The target was a two-component system response regulator from an unclassified deltaproteobacterium: MADDDLDYHLIVKCALEEVGFRGVLQEVRDGAELMDFLNRRGRHKNAKLPDLIILDLNMPVMDGRSALLKINEDPQLRSIPVAVLTTSSSAEDMEFCKRFTGCSFSIKPATYQEWTKSIQKILRICLPSQ

The starting design was a 66-residue minibinder: SARREAARDAAFRAFMAGHRFRKSVERSYEARGGTLSREELERILEQLRQMMAREFEKIMRELRAA

In silico complex, binder last:
Amino acid sequence: MADDDLDYHLIVKCALEEVGFRGVLQEVRDGAELMDFLNRRGRHKNAKLPDLIILDLNMPVMDGRSALLKINEDPQLRSIPVAVLTTSSSAEDMEFCKRFTGCSFSIKPATYQEWTKSIQKILRICLPSQ
Amino acid sequence: SARREAARDAAFRAFMAGHRFRKSVERSYEARGGTLSREELERILEQLRQMMAREFEKIMRELRAA
């Protein structure tokens, strides 16, 4: 999960636990750190490629739009499902995400029940049967 | 139970109220500044975030175990 706001990392972690997710959640705080993780650079040199990326678009250093472009350009990365989960309601951001195969777009919900439903949907669509 | 669902909703609302408060303080500081240094403000807001995060996690863990 890539998001600069630690509060959203906690919300997603709690929602994953509530729906019975038993996998590993890896946390990064900007697009540059995400790309370092995906390319196994620096402190991520031993990282395994994720089965799913949960991505915020509004991040410092490298925003999520730039990260999504880089992911799509790399043949080894573009097959990884990307769930964009963001505070942006911009039609431009929604249209941007539609250009990428396997990319979903969701707005961060207002209630905890909506968060758990959104996480369940993302897991169902993006992960086969884990 | 309905009591557990209400408790989860209340805990989430409290957590998000703290989140919105900290964002409001940050926006005010960016627009007008303040008497504190940016480093001092960030330290105080991070302490508040950690305290609220611990409480939220505790409540959610207890509700899951029950």
């Amino acid at each position: 999960m890539a998001d600069d706001d630690l509060d959203y990392h906690l919300i997603v972690k709690c929602a994953l636990e509530e729906v019975g997710f038993r996998g590993v959640l890896q946390e990064v705080r900007d697009g540059a750190e995400l790309m370092d993780f995906l390319n196994r650079r620096g402190r991520h040199k031993n990282a395994k490629l994720p089965d799913l990326i949960i991505l915020d678009l509004n991040m410092p250093v490298m925003d999520g739009r730039s990260a999504l472009l880089k992911i799509n350009e790399d043949p080894q990365l573009r097959s990884i499902p990307v769930a964009v989960l963001t505070t942006s309601s911009s039609a431009e951001d929604m249209e941007f995400c539609k250009r990428f195969t396997g990319c979903s777009f969701s707005i961060k919900p207002a209630t905890y029940q909506e968060w758990t439903k959104s996480i369940q949907k993302i897991l169902r669509i993006c992960l086969p049967s884990q | 139970s309905a009591r557990r669902e209400a408790a989860r909703d209340a805990a989430f609302r409290a957590f998000m109220a703290g989140h919105r408060f900290r964002k409001s303080v940050e926006r005010s500081y960016e627009a007008r500044g303040g008497t504190l240094s940016r480093e001092e403000l960030e330290r105080i807001l991070e302490q508040l975030r950690q305290m609220m995060a611990r409480e939220f996690e505790k409540i959610m863990r207890e509700l899951r175990a029950a």

The site combined a helical surface of the target, carrying Leu10, Ile11 and Cys14, with the region around its Tyr112 and Trp115. Acidic residues flanked this hydrophobic patch: Asp5 and Asp7 at one end, Glu17 and Glu18 at the other. The binder covered the patch with Phe12 and Phe15 from helix 1 and Phe56 and Met60 from helix 2, and met the acids with basic side chains.

All structures and binding effects described here were computed, not measured. Each variant carried replacements in the binder and was compared with the parent sequence, the best design up to that point.

Lys23Arg + Arg64Val gave a large predicted loss. Binder Lys23 had formed a salt bridge with target Asp5, and binder Arg64 another with target Glu17. The variant could not be placed reliably on the target. Arginine preserves a positive charge whereas valine removes it, making position 64 the likelier cause, though neither replacement was tested alone.

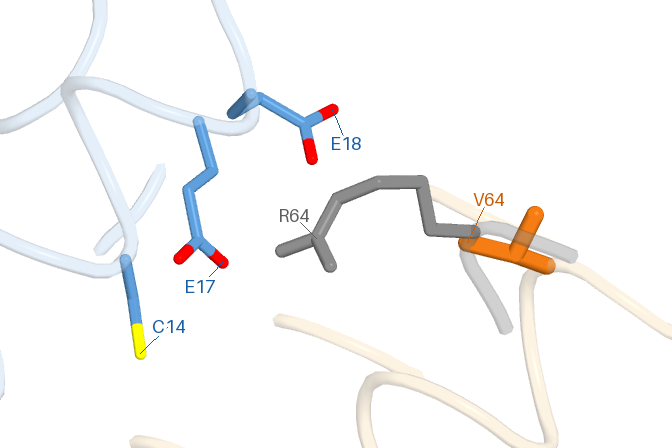
Arg64Val near target Cys14, Glu17 and Glu18, with the old side chain gray, the new one orange and target residues blue. These views use one predicted model apiece and draw its polar contacts as dashes; the description keeps to bonds found in a majority of the models.

Arg49Asn + Arg64Met ranked far lower and yielded no dependable complex. Binder Arg49 had rested against target Leu6 and Asp7. Asparagine may have been too short to do the same, while methionine at 64 offered length but no charge to pair with target Glu17.

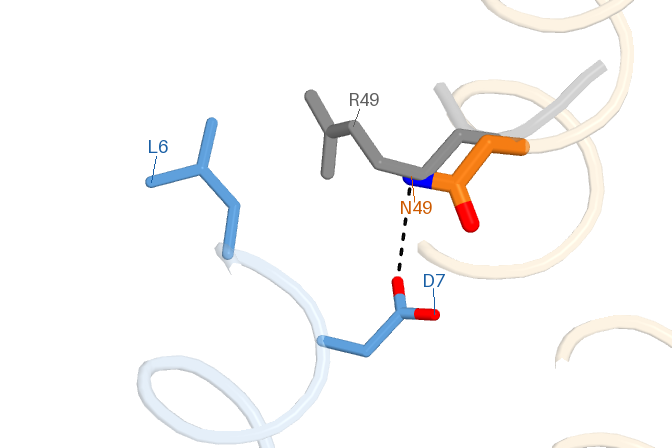
Arg49Asn beside target Leu6 and Asp7.

With Arg8Gln + Phe15His + Met60Ile, predicted binding was essentially unchanged, and the parent sequence was kept. Binder Gln8 exchanged a salt bridge to target Glu18 for hydrogen bonds to Glu18 and Gln113, and binder Glu5 and Asp9 made new contacts nearby. Ile60, like methionine, lay against target Tyr112. His15 hydrogen-bonded to target Asp7 but gave up phenylalanine's packing against Asp7, Leu10 and Ile11, while binder His19 lost its hydrogen bond to target Asp7 and its contact with Tyr8. Gains in one region may have cancelled losses in another.

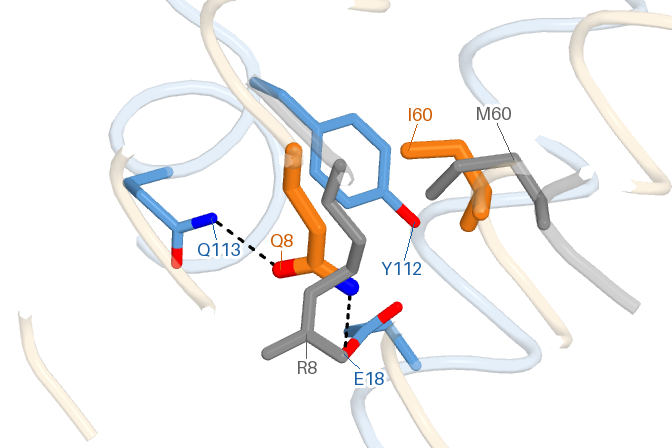
Arg8Gln and Met60Ile with target Glu18, Tyr112 and Gln113.

His19Lys was predicted to be neutral and was not retained. Lysine kept histidine's packing against target Asp7 and Tyr8, and replaced its hydrogen bond with salt bridges to target Asp5 and Asp7. However, binder Lys23 lost its own bridge to Asp5, so the added charge seemed largely to redistribute existing interactions.

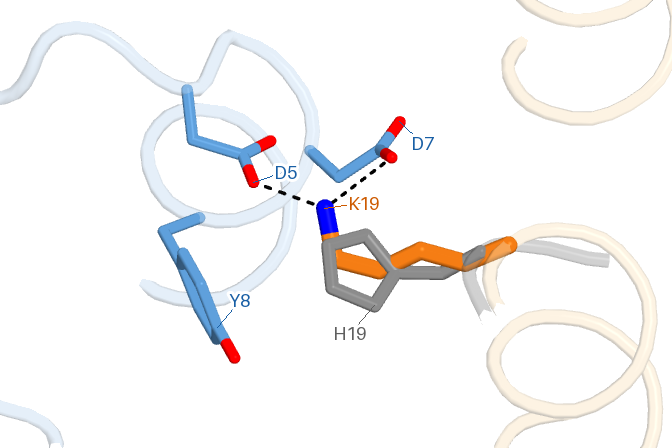
His19Lys among target Asp5, Asp7 and Tyr8.

Phe12Tyr + Phe15Met + Met16His sharply reduced predicted binding, leaving the binder's position uncertain. Binder Phe12 had nestled among target Ile11, Thr111, Tyr112 and Trp115, where an added hydroxyl could be costly to bury. The variant also removed the ring at 15 and made position 16, which had only grazed target Tyr8 and Ile11, more polar. These effects could not be separated.

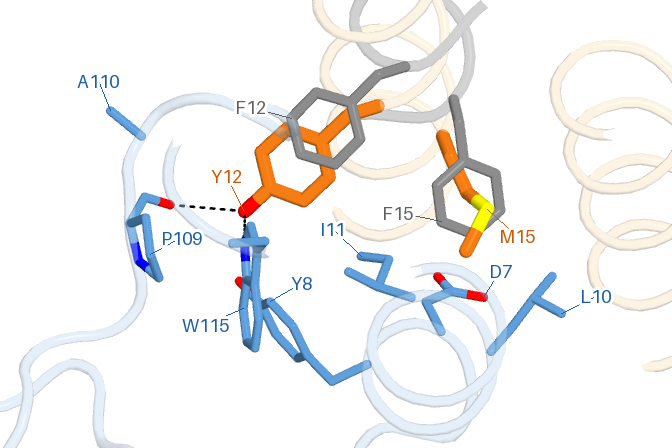
Phe12Tyr and Phe15Met with target residues including Asp7, Leu10, Ile11 and Trp115.

Phe15Tyr + Glu57Asp ranked about level with the parent sequence, which stayed in place. Binder Tyr15 preserved the ring's packing against target Asp7, Leu10 and Ile11 and added a hydrogen bond to Asp7. Binder Arg64 also gained a bridge to target Glu18. Possibly offsetting these, the shorter Asp57 no longer reached target Leu10 and sat near the like charge of Glu17.

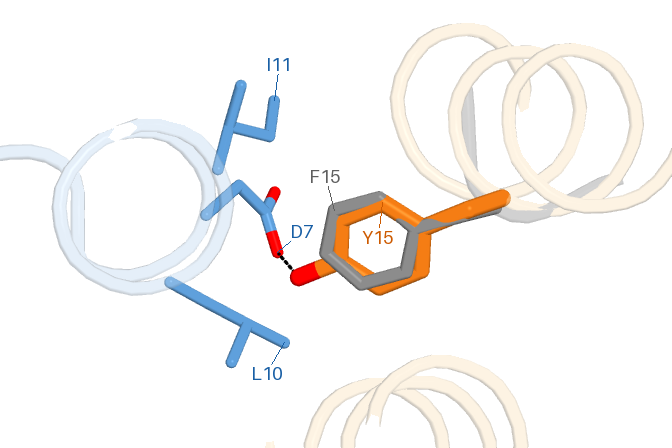
Phe15Tyr against target Asp7, Leu10 and Ile11.

Phe12Ser was predicted to be strongly deleterious. No credible bound arrangement emerged. A small polar serine probably could not fill the space between target Ile11, Tyr112 and Trp115, and because this replacement came alone, it pointed directly to binder Phe12 as an anchor.

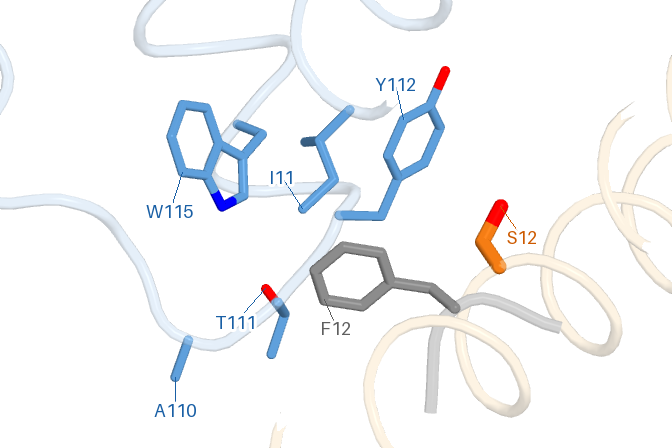
Phe12Ser amid target Ile11, Ala110, Thr111, Tyr112 and Trp115.

Arg49Met + Arg64Ala brought a large predicted loss, with no reliable placement. Methionine might have imitated arginine's packing against target Leu6, but alanine could not pair with target Glu17. Every variant lacking binder Arg64 had fared badly, although always with a second replacement present.

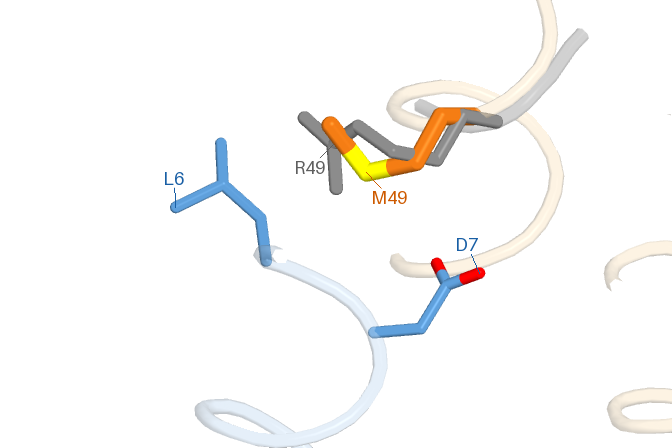
Arg49Met next to target Leu6 and Asp7.

Arg22Glu + Ala53Ser + Phe56His ranked far lower, and its interface could not be modelled with confidence. Binder Arg22 had paired with target Asp7, which glutamate would be expected to repel. Binder Phe56 had covered target Leu10 and Cys14, with binder Ala53 just brushing that leucine, so more polar side chains there may also have hurt.

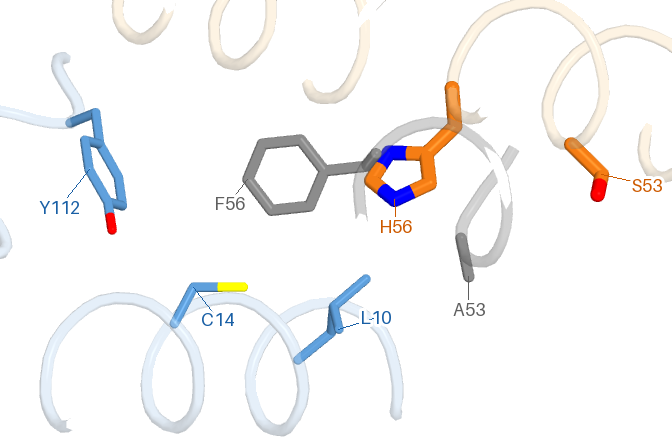
Phe56His and Ala53Ser near target Leu10, Cys14 and Tyr112.

Arg8Gln alone gave a large predicted gain and became the parent sequence. Glutamine kept the contact with target Tyr112 and traded the salt bridge to Glu18 for hydrogen bonds to Glu18 and Gln113. Binder Glu5 now touched target Gln113, and binder Asp9 hydrogen-bonded to the target backbone at Tyr112 and Gln113. The shorter side chain, whose amide both donates and accepts hydrogen bonds, plausibly let helix 1 settle closer. The same contacts had appeared in the neutral triple variant, suggesting that Phe15His, Met60Ile or both had masked the benefit.

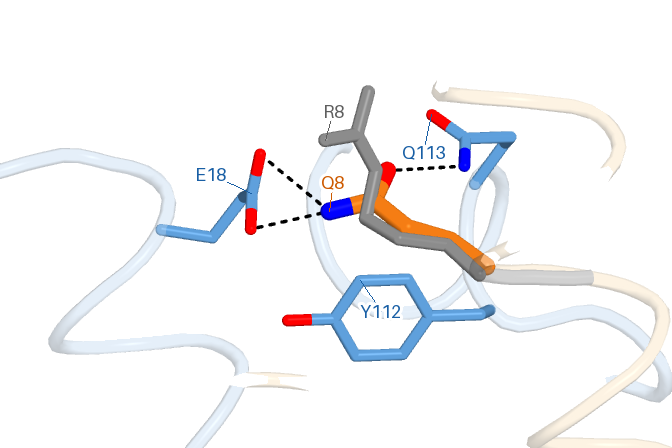
Arg8Gln with target Glu18, Tyr112 and Gln113.

On this background, Arg49Leu greatly reduced predicted binding and left no well-defined complex. Binder Arg49 had shown packing against target Leu6 and Asp7 but no salt bridge, yet a hydrophobic substitute was not enough. Its reach, or its charge near the acidic end of the site, probably mattered.

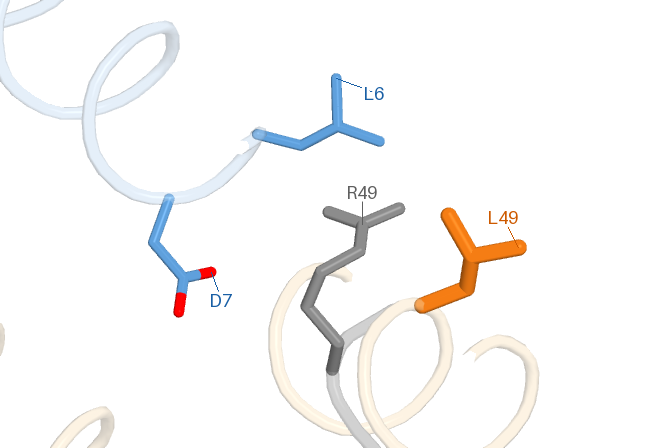
Arg49Leu laid onto the earlier design's pose, beside target Leu6 and Asp7.

Phe12Val + Met16Glu + Ala53Gly was predicted to be highly deleterious, and its new contacts could not be trusted. Valine shrank the binder's aromatic anchor, glutamate introduced a charge where methionine had lain against target Tyr8, and glycine tends to destabilize helices. Any of these could have contributed.

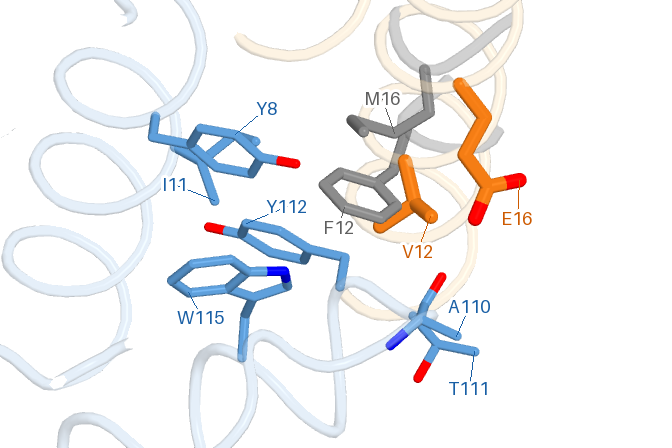
Phe12Val and Met16Glu overlaid on the earlier design's pose, with target residues including Tyr8, Ile11, Tyr112 and Trp115.

Glu5Thr + Asp9Ile + Arg49Lys ranked far lower, without a convincing bound structure. Isoleucine's side chain could not reproduce the hydrogen bonds from binder Asp9 to the target backbone, and threonine may have disturbed the contact with target Gln113. Lysine conserved the charge at 49, but in this company could not reveal whether charge sufficed.

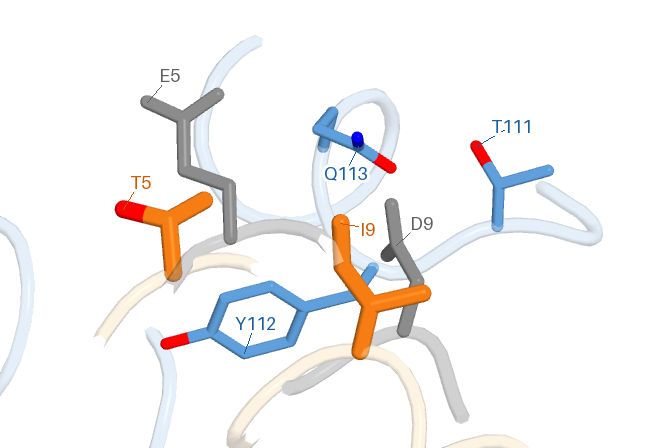
Asp9Ile and Glu5Thr near target Thr111, Tyr112 and Gln113.

Glu5Asp + Glu42Asp + Met60Ile improved predicted binding, and all three were carried forward. Binder Asp5 still touched target Gln113, Ile60 still met target Tyr112, and position 42 had no lasting target contact before or after. Binder Phe56 now also reached Tyr112, perhaps because the branched isoleucine rearranged the local packing. That may have outweighed new like-charge approaches, of binder Glu57 to target Glu17 and binder Arg61 to target Lys13, but no single replacement could be credited.

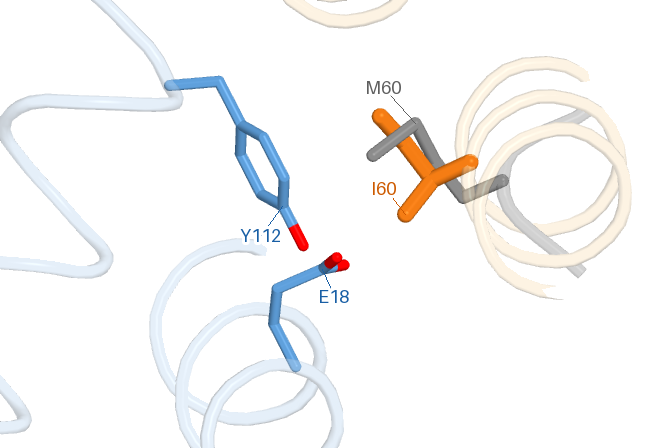
Met60Ile beside target Glu18 and Tyr112.

Ala11Val + Met52Gln ranked higher and became the parent sequence. Neither position steadily touched the target in either form. Binder His19 picked up packing against target Tyr8, but the contacts did not clearly explain the gain.

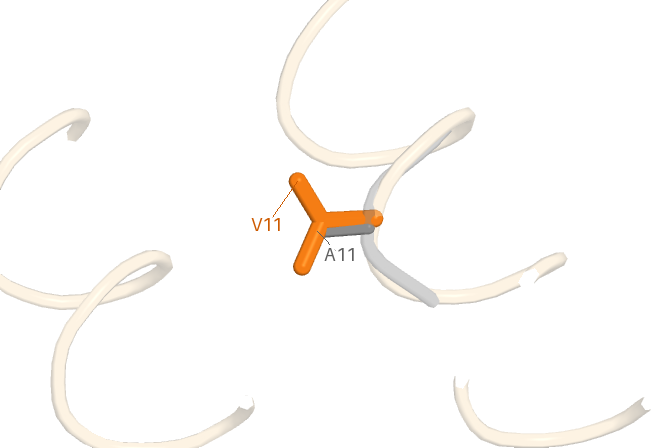
Ala11Val, with no target residue close enough to be drawn.

Arg4His + Phe12Met produced a large predicted loss. Neither residue at binder position 4 made a persistent target contact. Met12 still reached target Ile11, Tyr112 and Trp115 but lost phenylalanine's contacts with Ala110 and Thr111, and binder Gln8 lost its hydrogen bond to target Glu18. The likeliest reading was that a flexible hydrophobic chain filled this space less well than a broad ring.

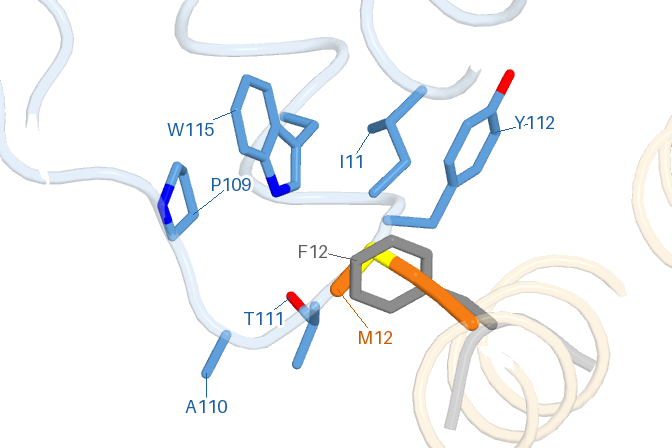
Phe12Met with target residues including Ile11, Ala110, Thr111, Tyr112 and Trp115.

The best design carried Glu5Asp + Arg8Gln + Ala11Val + Glu42Asp + Met52Gln + Met60Ile and ranked far higher than the start in predicted binding: SARRDAAQDAVFRAFMAGHRFRKSVERSYEARGGTLSREELDRILEQLRQMQAREFEKIIRELRAA

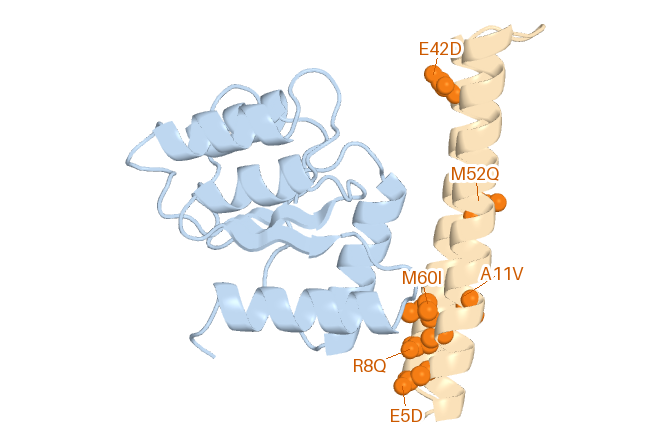
The final complex, with the target pale blue, the binder pale orange and side chains that differ from the start as orange spheres.

Overall, the predictions favored a hydrophobic center with polar edges. At the center, binder position 12 called for phenylalanine, since every variant that replaced it ranked far lower. Phenylalanine, or possibly tyrosine, suited position 15 over target Leu10 and Ile11, while binder Phe56 and Ile60 together covered target Leu10, Cys14 and Tyr112. The clearest predicted gain came from glutamine at binder position 8, accompanied by hydrogen bonds from binder Asp9 to the target backbone.

At the edges, the predictions favored keeping long basic side chains: binder Arg22, Lys23 and Arg49 toward target Asp5, Leu6 and Asp7, and binder Arg64 toward target Glu17 and Glu18. Of these, only Arg49 was tested alone. The predictions argued against shrinking the anchor at 12 and, less conclusively, against making the center more polar, removing Asp9, or neutralizing or reversing the positive charges facing the target's acids.